The starting design is a nanobody modelled against a cold-shock domain (CSD) protein from Bilateria. Its CDR3 runs alongside a strand near the target's N-terminus, while CDR2 rests against neighbouring loops.

Target sequence: KYESISFRSERAAEGPTCKGVVKSFCRQKGHGFIHQEDGKKEDIFVHISDIEGEWVPKEGDHVTFKTVTIPPRNEKLQAVHVVITHLKPGVLHERWDSPVPTSPEKYAD

Starting nanobody: ELQLVESGGGLVQAGGSLTVSCAASGRIPSNIIMGWSRQAPGKERELVAGINSFGRTAYADSVKGRFTISRDNAKNTLYLQMNSLKPEDTAMYYCAADTRGDGRRFSLDSIDYWGQGTQVTVSG

A model of the two together, with the target as the first chain:
Amino acid sequence: KYESISFRSERAAEGPTCKGVVKSFCRQKGHGFIHQEDGKKEDIFVHISDIEGEWVPKEGDHVTFKTVTIPPRNEKLQAVHVVITHLKPGVLHERWDSPVPTSPEKYAD
Amino acid sequence: ELQLVESGGGLVQAGGSLTVSCAASGRIPSNIIMGWSRQAPGKERELVAGINSFGRTAYADSVKGRFTISRDNAKNTLYLQMNSLKPEDTAMYYCAADTRGDGRRFSLDSIDYWGQGTQVTVSG
């Protein structure tokens, strides 16, 4: 039995399911951004713990997501329950259980 | 090379509160996940709470609403505030670190550093 607990946001998701395309994602920084569909200009933030499924997102992957407001001002949105619906063809995707690359700047000296 | 030292355990009556601490020293990676597990006599070690390098927290269902994990990055110290304590919370509480994860989950099988433990005993 492999015990684990998730850092995923537990806040109630709001509104309808949204669509977008991954703009950027970095496992080491723990976040990414999604280009929202339908001409919206503002990219939406996604935390690594709110990405569901087995695959690490890559630029160009199609996703669905819900939104929640960012406390305390509640003026900006972030994406939660992010699901990759279409993996970009021609891109080598990694699974979440693959090792995170180690980099010297990850260590405090 | 990462060292974890717990403190603050003790005897407390049911319904009471207690804070345990974990001082981290040595090489501390920026992506560290830290947390607490516990083990009662005759039982398997179980996860209690975790906090990732992004400040997100996670809790076992058995402690949600009663326990609060926090971290002081300037002091490299991890805290677990335990409120509304029950006899079932009696256990050795261990500080834990996962230095290789990506911050999505706190997992027993990925923890690579453990403290020596501090005993919490809840009577009554």
């Amino acid at each position: 039995k492999y015990e684990s607990i998730s850092f995923r946001s537990e806040r109630a998701a709001e509104g309808p399911t949204c669509k977008g395309v991954v703009k950027s994602f970095c496992r080491q920084k723990g976040h990414g951004f999604i280009h929202q569909e339908d001409g919206k200009k503002e990219d939406i933030f996604v935390h690594i713990s709110d990405i569901e499924g087995e695959w690490v997102p890559k630029e160009g992957d199609h996703v669905t997501f819900k939104t929640v407001t960012i406390p305390p001002r509640n003026e900006k949105l972030q994406a939660v329950h992010v699901v990759i619906t279409h993996l970009k063809p021609g891109v080598l995707h990694e699974r979440w259980d693959s090792p995170v690359p180690t980099s010297p700047e990850k260590y405090a000296d | 090379e990462l060292q974890l030292v717990e403190s603050g355990g003790g005897l407390v009556q049911a319904g009471g509160s207690l804070t345990v601490s974990c001082a981290a020293s040595g090489r501390i990676p920026s992506n560290i996940i830290m947390g607490w597990s516990r083990q009662a006599p005759g039982k398997e070690r179980e996860l209690v709470a975790g906090i990732n390098s992004f400040g997100r927290t996670a809790y076992a269902d058995s402690v949600k609403g009663r326990f609060t994990i926090s971290r002081d990055n300037a002091k490299n110290t991890l805290y677990l505030q335990m409120n509304s304590l029950k006899p079932e919370d009696t256990a050795m509480y261990y500080c834990a670190a996962d230095t290789r994860g990506d911050g999505r989950r706190f997992s027993l099988d990925s923890i690579d550093y453990w403290g020596q433990g501090t005993q919490v005993t809840v009577s009554g």

Numbering is sequential along each chain, not by an antibody scheme, and residues are the nanobody's unless marked as the target's. In CDR3, Arg104, Phe106 and Leu108 form backbone hydrogen bonds with target Phe7, Ile5 and Glu3, respectively. Ile33, Asn52, Arg56, Ala58 and Phe106 surround target Phe7, and Arg56 forms a salt bridge with target Asp50.

Each round compares a variant with the parent sequence, the best design so far. All structures and outcomes are computed from predicted interfaces, not measured.

## Round 1: R104Y and F106L

Together, R104Y and F106L are predicted to impair binding severely. In the parent sequence, Arg104 lies against target Ile48 and Trp96, and Phe106 covers target Ile5 and Phe7. The variant gives up a positive charge at one site and an aromatic ring at the other, and it cannot be placed reliably.

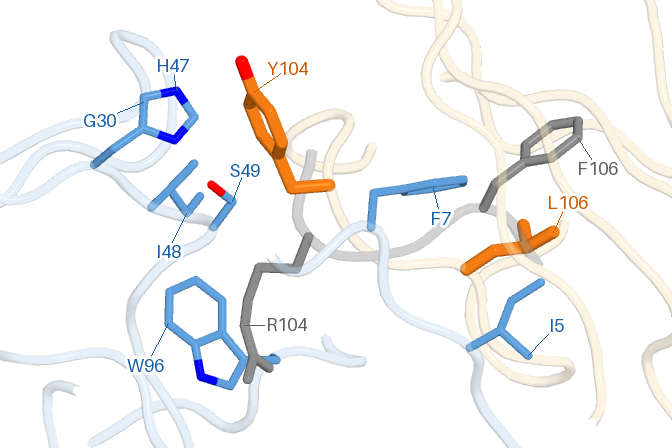
R104Y and F106L near target Ile5, Phe7 and Trp96, with old side chains gray, new ones orange and target residues blue. Throughout, dashed lines are the polar contacts of just the one model drawn; some don't hold up in repeat predictions, and the text doesn't count them.

## Round 2: R104S and L108K

With R104S and L108K, the modelled interaction gets weaker. Serine probably cannot reach the backbone of target Ile51 as arginine does, while lysine replaces a leucine resting on target Glu3. The pose is too uncertain to show whether a new charge pair forms.

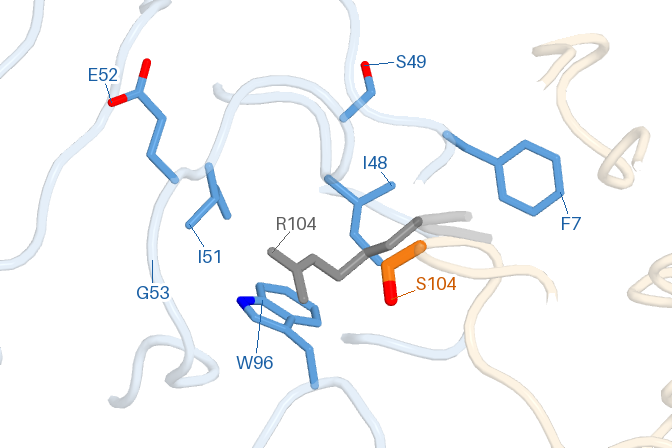
R104S beside target Phe7, Ile48, Ile51 and Trp96.

## Round 3: N31Q, F54D and R104M

The variant with N31Q, F54D and R104M is far less likely to bind, by the model, and has no dependable pose. Asn31 in CDR1 only grazes the target, but Phe54 in CDR2 covers target Lys29, Gly30 and His47. Losing that ring could hurt, as could losing arginine's hydrogen-bonding tip.

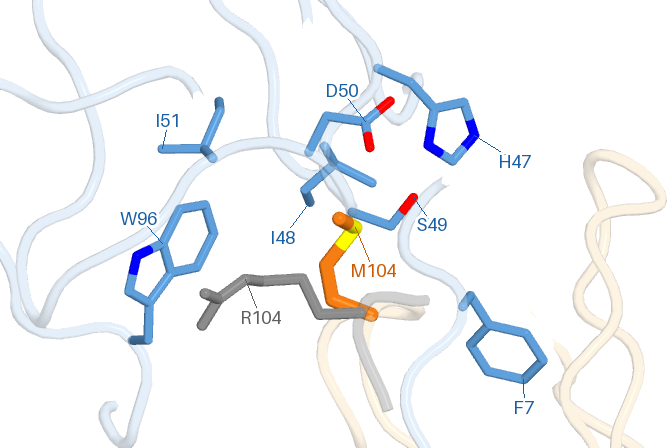
R104M laid onto the parent's pose, near target Ile48, Ile51 and Trp96.

## Round 4: S30Q, D102Y and R104F

The modelled interface deteriorates with S30Q, D102Y and R104F. In the parent, the Ser30 backbone bonds to target Lys106, and Asp102 pairs with target Arg27. Two aromatic rings may fit poorly where CDR3 had charges, though no reliable pose confirms this.

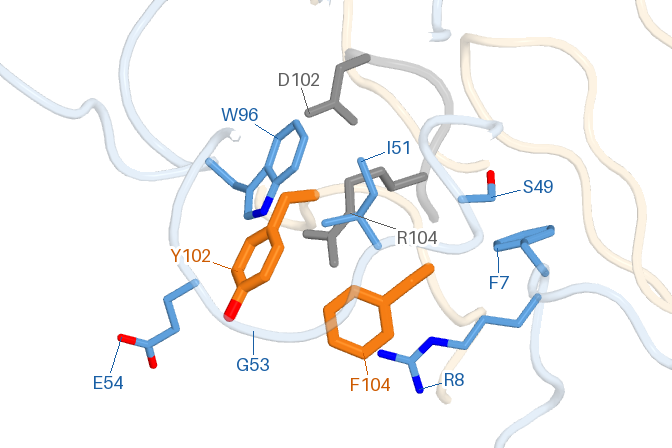
R104F and D102Y near target Phe7, Ser49 and Trp96.

## Round 5: N52S and Y59H

Two CDR2 changes, N52S and Y59H, are predicted to improve binding, and both are carried forward. Their own contacts do not explain why: position 52 still touches target Phe7, and position 59 still grazes target Ile5. Elsewhere, Leu47, Phe54 and Arg104 gain packing against target Ile5, Gln28 and Ser49, respectively, while the losses include the Asp102 salt bridge.

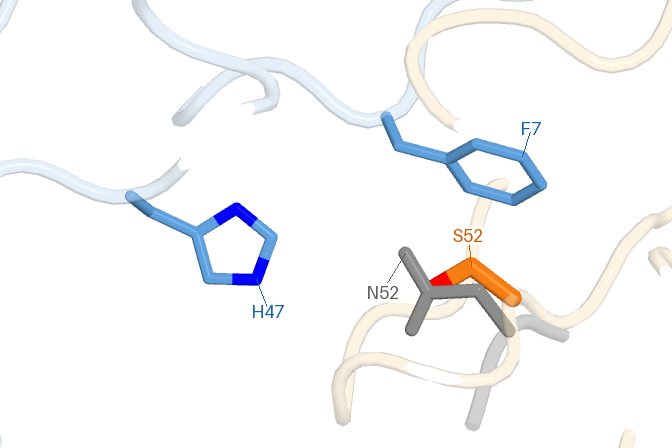
N52S beside target Phe7 and His47.

## Round 6: F106V

F106V weakens the modelled interaction. Valine keeps the backbone bond to target Ile5 and still touches target Phe7, but probably fills this hydrophobic patch less completely. Ala58 also loses contact with target Ile5, and Glu46 approaches the like-charged target Glu3.

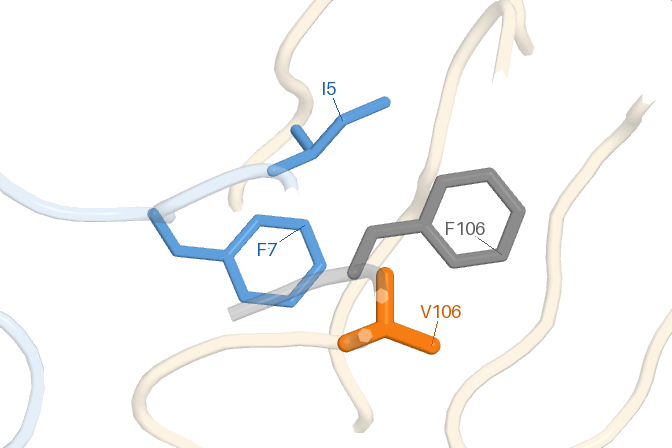
F106V beside target Ile5 and Phe7.

## Round 7: R56E

R56E makes the nanobody much less likely to bind, by the model. Arg56 in CDR2 bonds to the backbone of target Phe7, leans on target His47 and pairs with target Asp50. Glutamate would probably repel that aspartate, and no credible pose emerges.

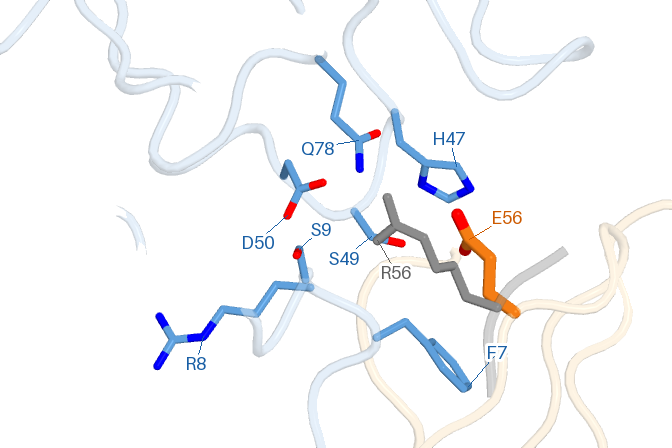
R56E laid onto the parent's pose, near target Phe7, His47 and Asp50.

## Round 8: R104T and F106S

Combining R104T with F106S greatly weakens the modelled interaction and leaves the placement uncertain. In the current parent, Arg104 reaches the backbone of both target Ile51 and Gly53. Short hydroxyl side chains seem unable to supply that reach or Phe106's cover of target Phe7.

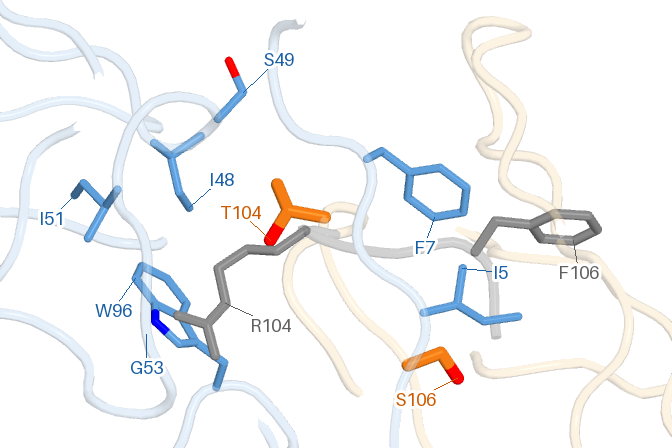
R104T and F106S near target Ile5, Phe7, Ile51 and Gly53.

## Round 9: R56T, R104Q and R105I

Under R56T, R104Q and R105I, the modelled interface deteriorates sharply, with no trustworthy pose. Arg105 only brushes the target strand, whereas the other two arginines make specific polar contacts. Their removal is the likelier cause, but the effects cannot be separated.

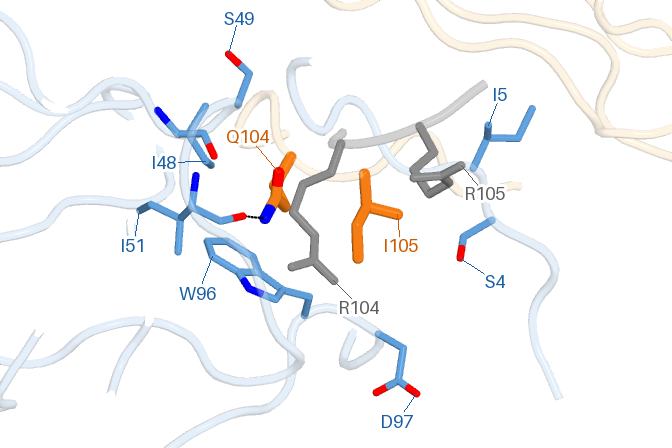
R104Q and R105I near target Ser4, Ile5, Ile51 and Trp96.

## Round 10: I33V, A58V and G103I

I33V, A58V and G103I are predicted to impair binding greatly. Ile33 and Ala58 flank target Phe7, and the Gly103 backbone bonds to target Ser49. Added bulk at 58 and 103 may crowd these sites, and Val33 may leave a gap, but the variant's geometry is unresolved.

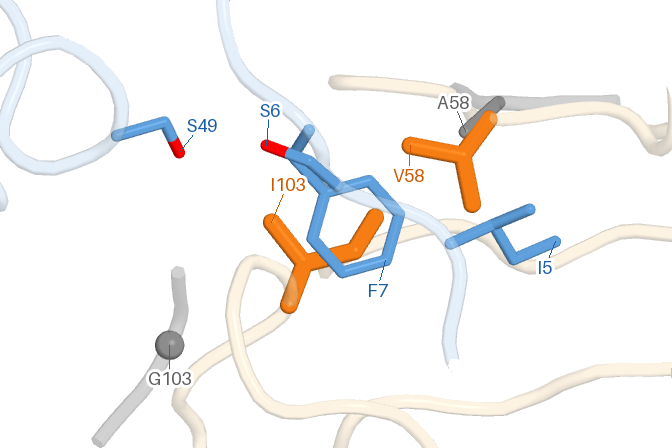
A58V and G103I laid onto the parent's pose, near target Ile5, Phe7 and Ser49.

## Round 11: R104D

R104D alone makes the modelled interaction far weaker, with no convincing pose. This isolates position 104. Short, negative aspartate presumably can neither lie along target Trp96 as arginine does nor donate hydrogen bonds to the backbone of target Ile51 and Gly53.

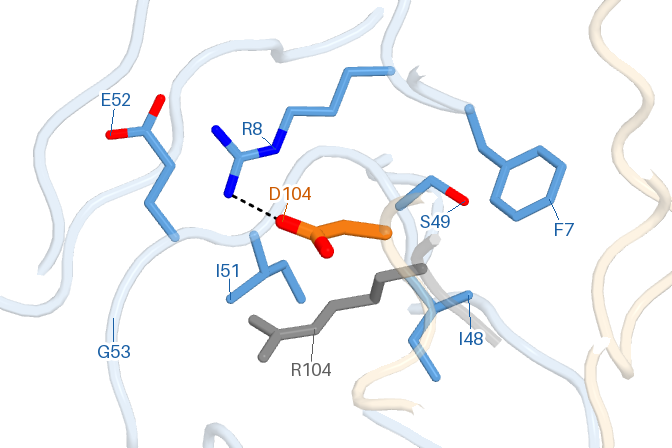
R104D near target Phe7, Ile51, Glu52 and Gly53.

## Round 12: R56W

With R56W, binding is far less likely, by the model, and the placement is doubtful. Tryptophan offers a broad packing surface but cannot form a salt bridge with target Asp50. Together with R56E, this suggests that arginine's charge and shape matter more than bulk.

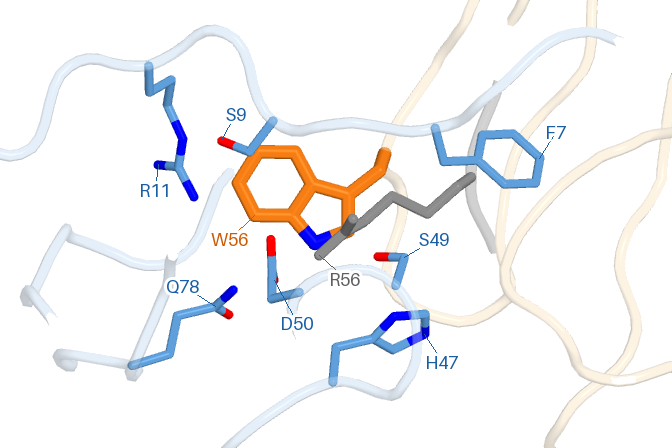
R56W near target Phe7, His47 and Asp50.

## Round 13: S107Q

S107Q leaves predicted binding about the same and is not kept. Ser107 in CDR3 skims target Glu3 and Ser4. The longer glutamine settles against target Ser4, a contact that apparently adds little.

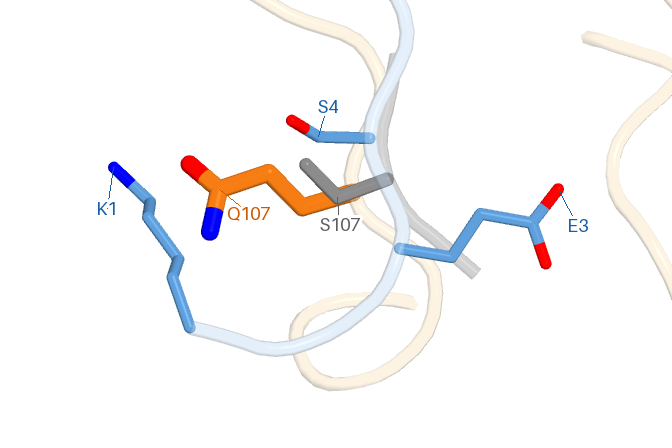
S107Q beside target Lys1, Glu3 and Ser4.

## Round 14: H59Y, R104I and R105Y

The combination of H59Y, R104I and R105Y is predicted to impair binding heavily. His59 and Arg105 make only glancing contacts in the parent, so suspicion falls on Ile104, whose side chain cannot hydrogen-bond to the target loop. No reliable pose is available to check this.

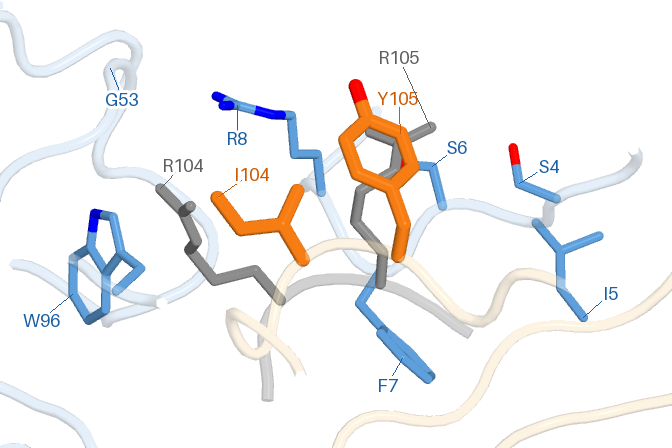
R104I and R105Y near target Ser6, Phe7, Gly53 and Trp96.

## Round 15: F54R, A58G and D102S

After F54R, A58G and D102S, the modelled interaction gets much weaker and the pose is unclear. Arginine puts a positive charge where Phe54 meets target Lys29. Glycine removes the methyl group touching target Ile5 and Phe7, and serine shortens the residue beside target Trp96. Any of these could contribute.

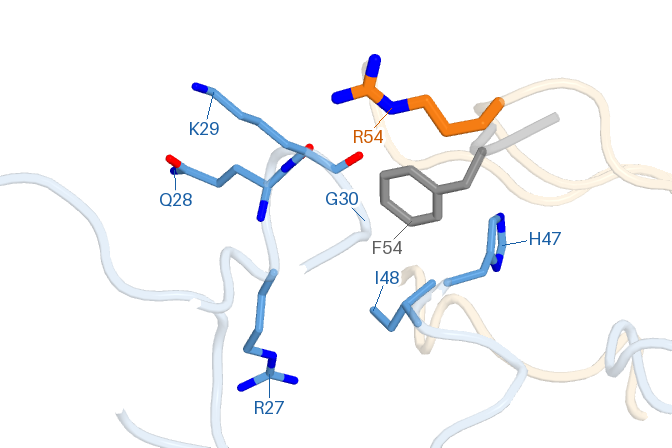
F54R laid onto the parent's pose, near target Gln28, Lys29, Gly30 and His47.

## Round 16: R105Y

With R105Y on its own, the modelled interface improves, and the change joins the parent sequence. Where arginine only brushed the target strand, tyrosine lies against target Ser6, and Leu108 regains packing on target Glu3. A flat ring plausibly sits better on the strand than a flexible, charged chain. The result also suggests that R105Y was not the problem in round 14.

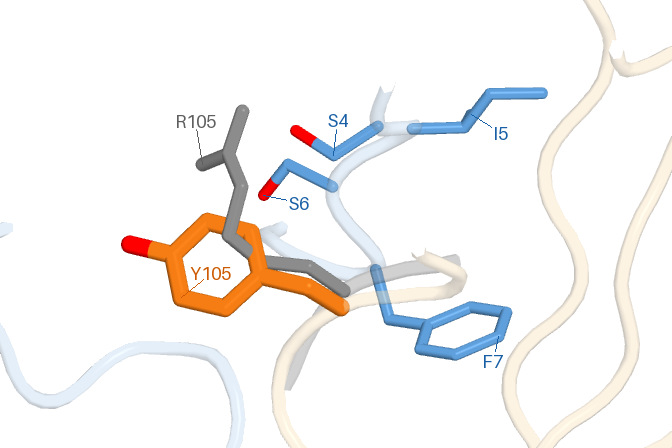
R105Y beside target Ser4, Ile5, Ser6 and Phe7.

## Round 17: D102M

D102M causes the modelled interface to deteriorate greatly. Aspartate rests on target Trp96, whereas methionine lies against target Arg27, and Phe54 loses its backbone hydrogen bond to target His47. A short acidic residue may better suit a site near a target arginine, although the parent has no salt bridge there.

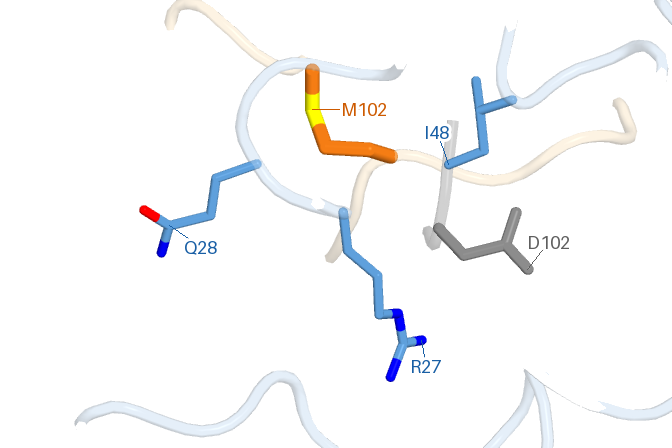
D102M near target Arg27, Gln28 and Ile48, with the parent laid onto the new pose.

## Round 18: S52N, H59Y and S110K

S52N, H59Y and S110K make binding more likely, by the model, and all three are kept. Asn52 touches target Phe7 and now also hydrogen-bonds to target Ser49. Tyr59 hardly reaches target Ile5, and position 110 makes no steady contact before or after. The new bond may help, but the opposite changes at 52 and 59 were favored in round 5, so no single change can take the credit.

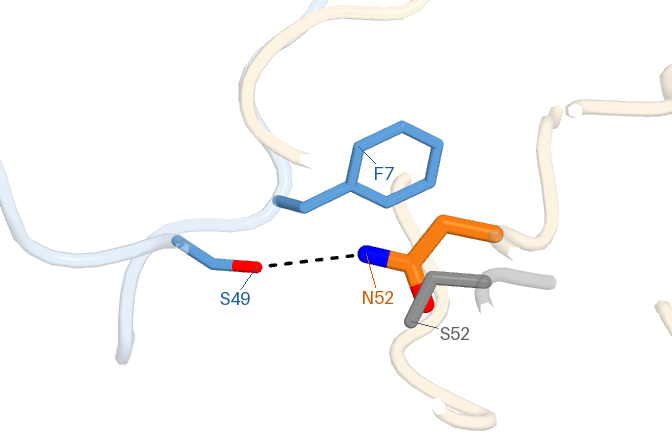
S52N beside target Phe7 and Ser49.

## Round 19: I51M and R56H

The CDR2 pair I51M and R56H makes the modelled interaction far weaker. Position 51 stays at the margin of target Phe7. His56 preserves the packing and hydrogen-bonds to target His47 and Ser49, but loses the salt bridge to target Asp50 and the bond to the target Phe7 backbone. Asn52 and Gly103 also lose their bonds to target Ser49. Histidine's new contacts appear to be poor compensation.

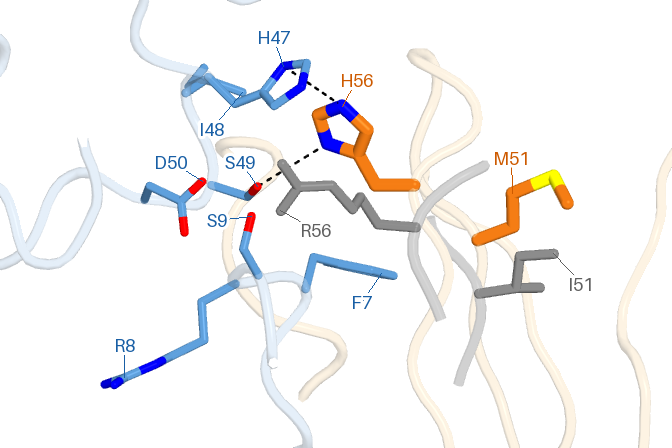
R56H and I51M near target Phe7, His47, Ser49 and Asp50.

## What this target wants

The best design is the round 18 variant, which is predicted to bind far better than the start. With positions 52 and 59 restored, it differs from the start only by R105Y and S110K.

Final nanobody: ELQLVESGGGLVQAGGSLTVSCAASGRIPSNIIMGWSRQAPGKERELVAGINSFGRTAYADSVKGRFTISRDNAKNTLYLQMNSLKPEDTAMYYCAADTRGDGRYFSLDKIDYWGQGTQVTVSG

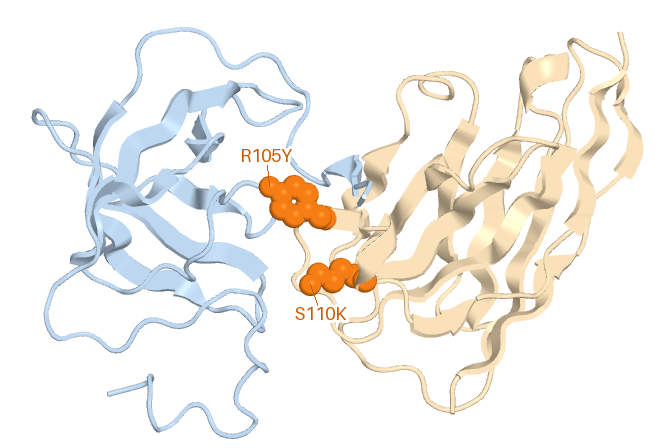
The final complex, with the target pale blue, the nanobody pale orange and side chains that differ from the start as orange spheres.

The predictions favor a CDR3 that pairs its backbone with the target's N-terminal strand through positions 104, 106 and 108, and a snug enclosure of target Phe7 by Ile33, Ala58, Phe106 and their neighbours. Along that strand, they prefer phenylalanine to valine at 106 and tyrosine to arginine at 105. Positions 52, 59, 107 and 110 allow some variation.

Above all, the predictions favor two arginines: Arg56 to reach target Asp50 and the target Phe7 backbone, and Arg104 to reach the backbone of target Ile51 and Gly53. Every variant lacking either fares worse. They also favor aspartate over methionine at 102. Less certainly, because these changes come only in combinations, they argue against a charge in place of Phe54 and against added bulk at Ala58 or Gly103.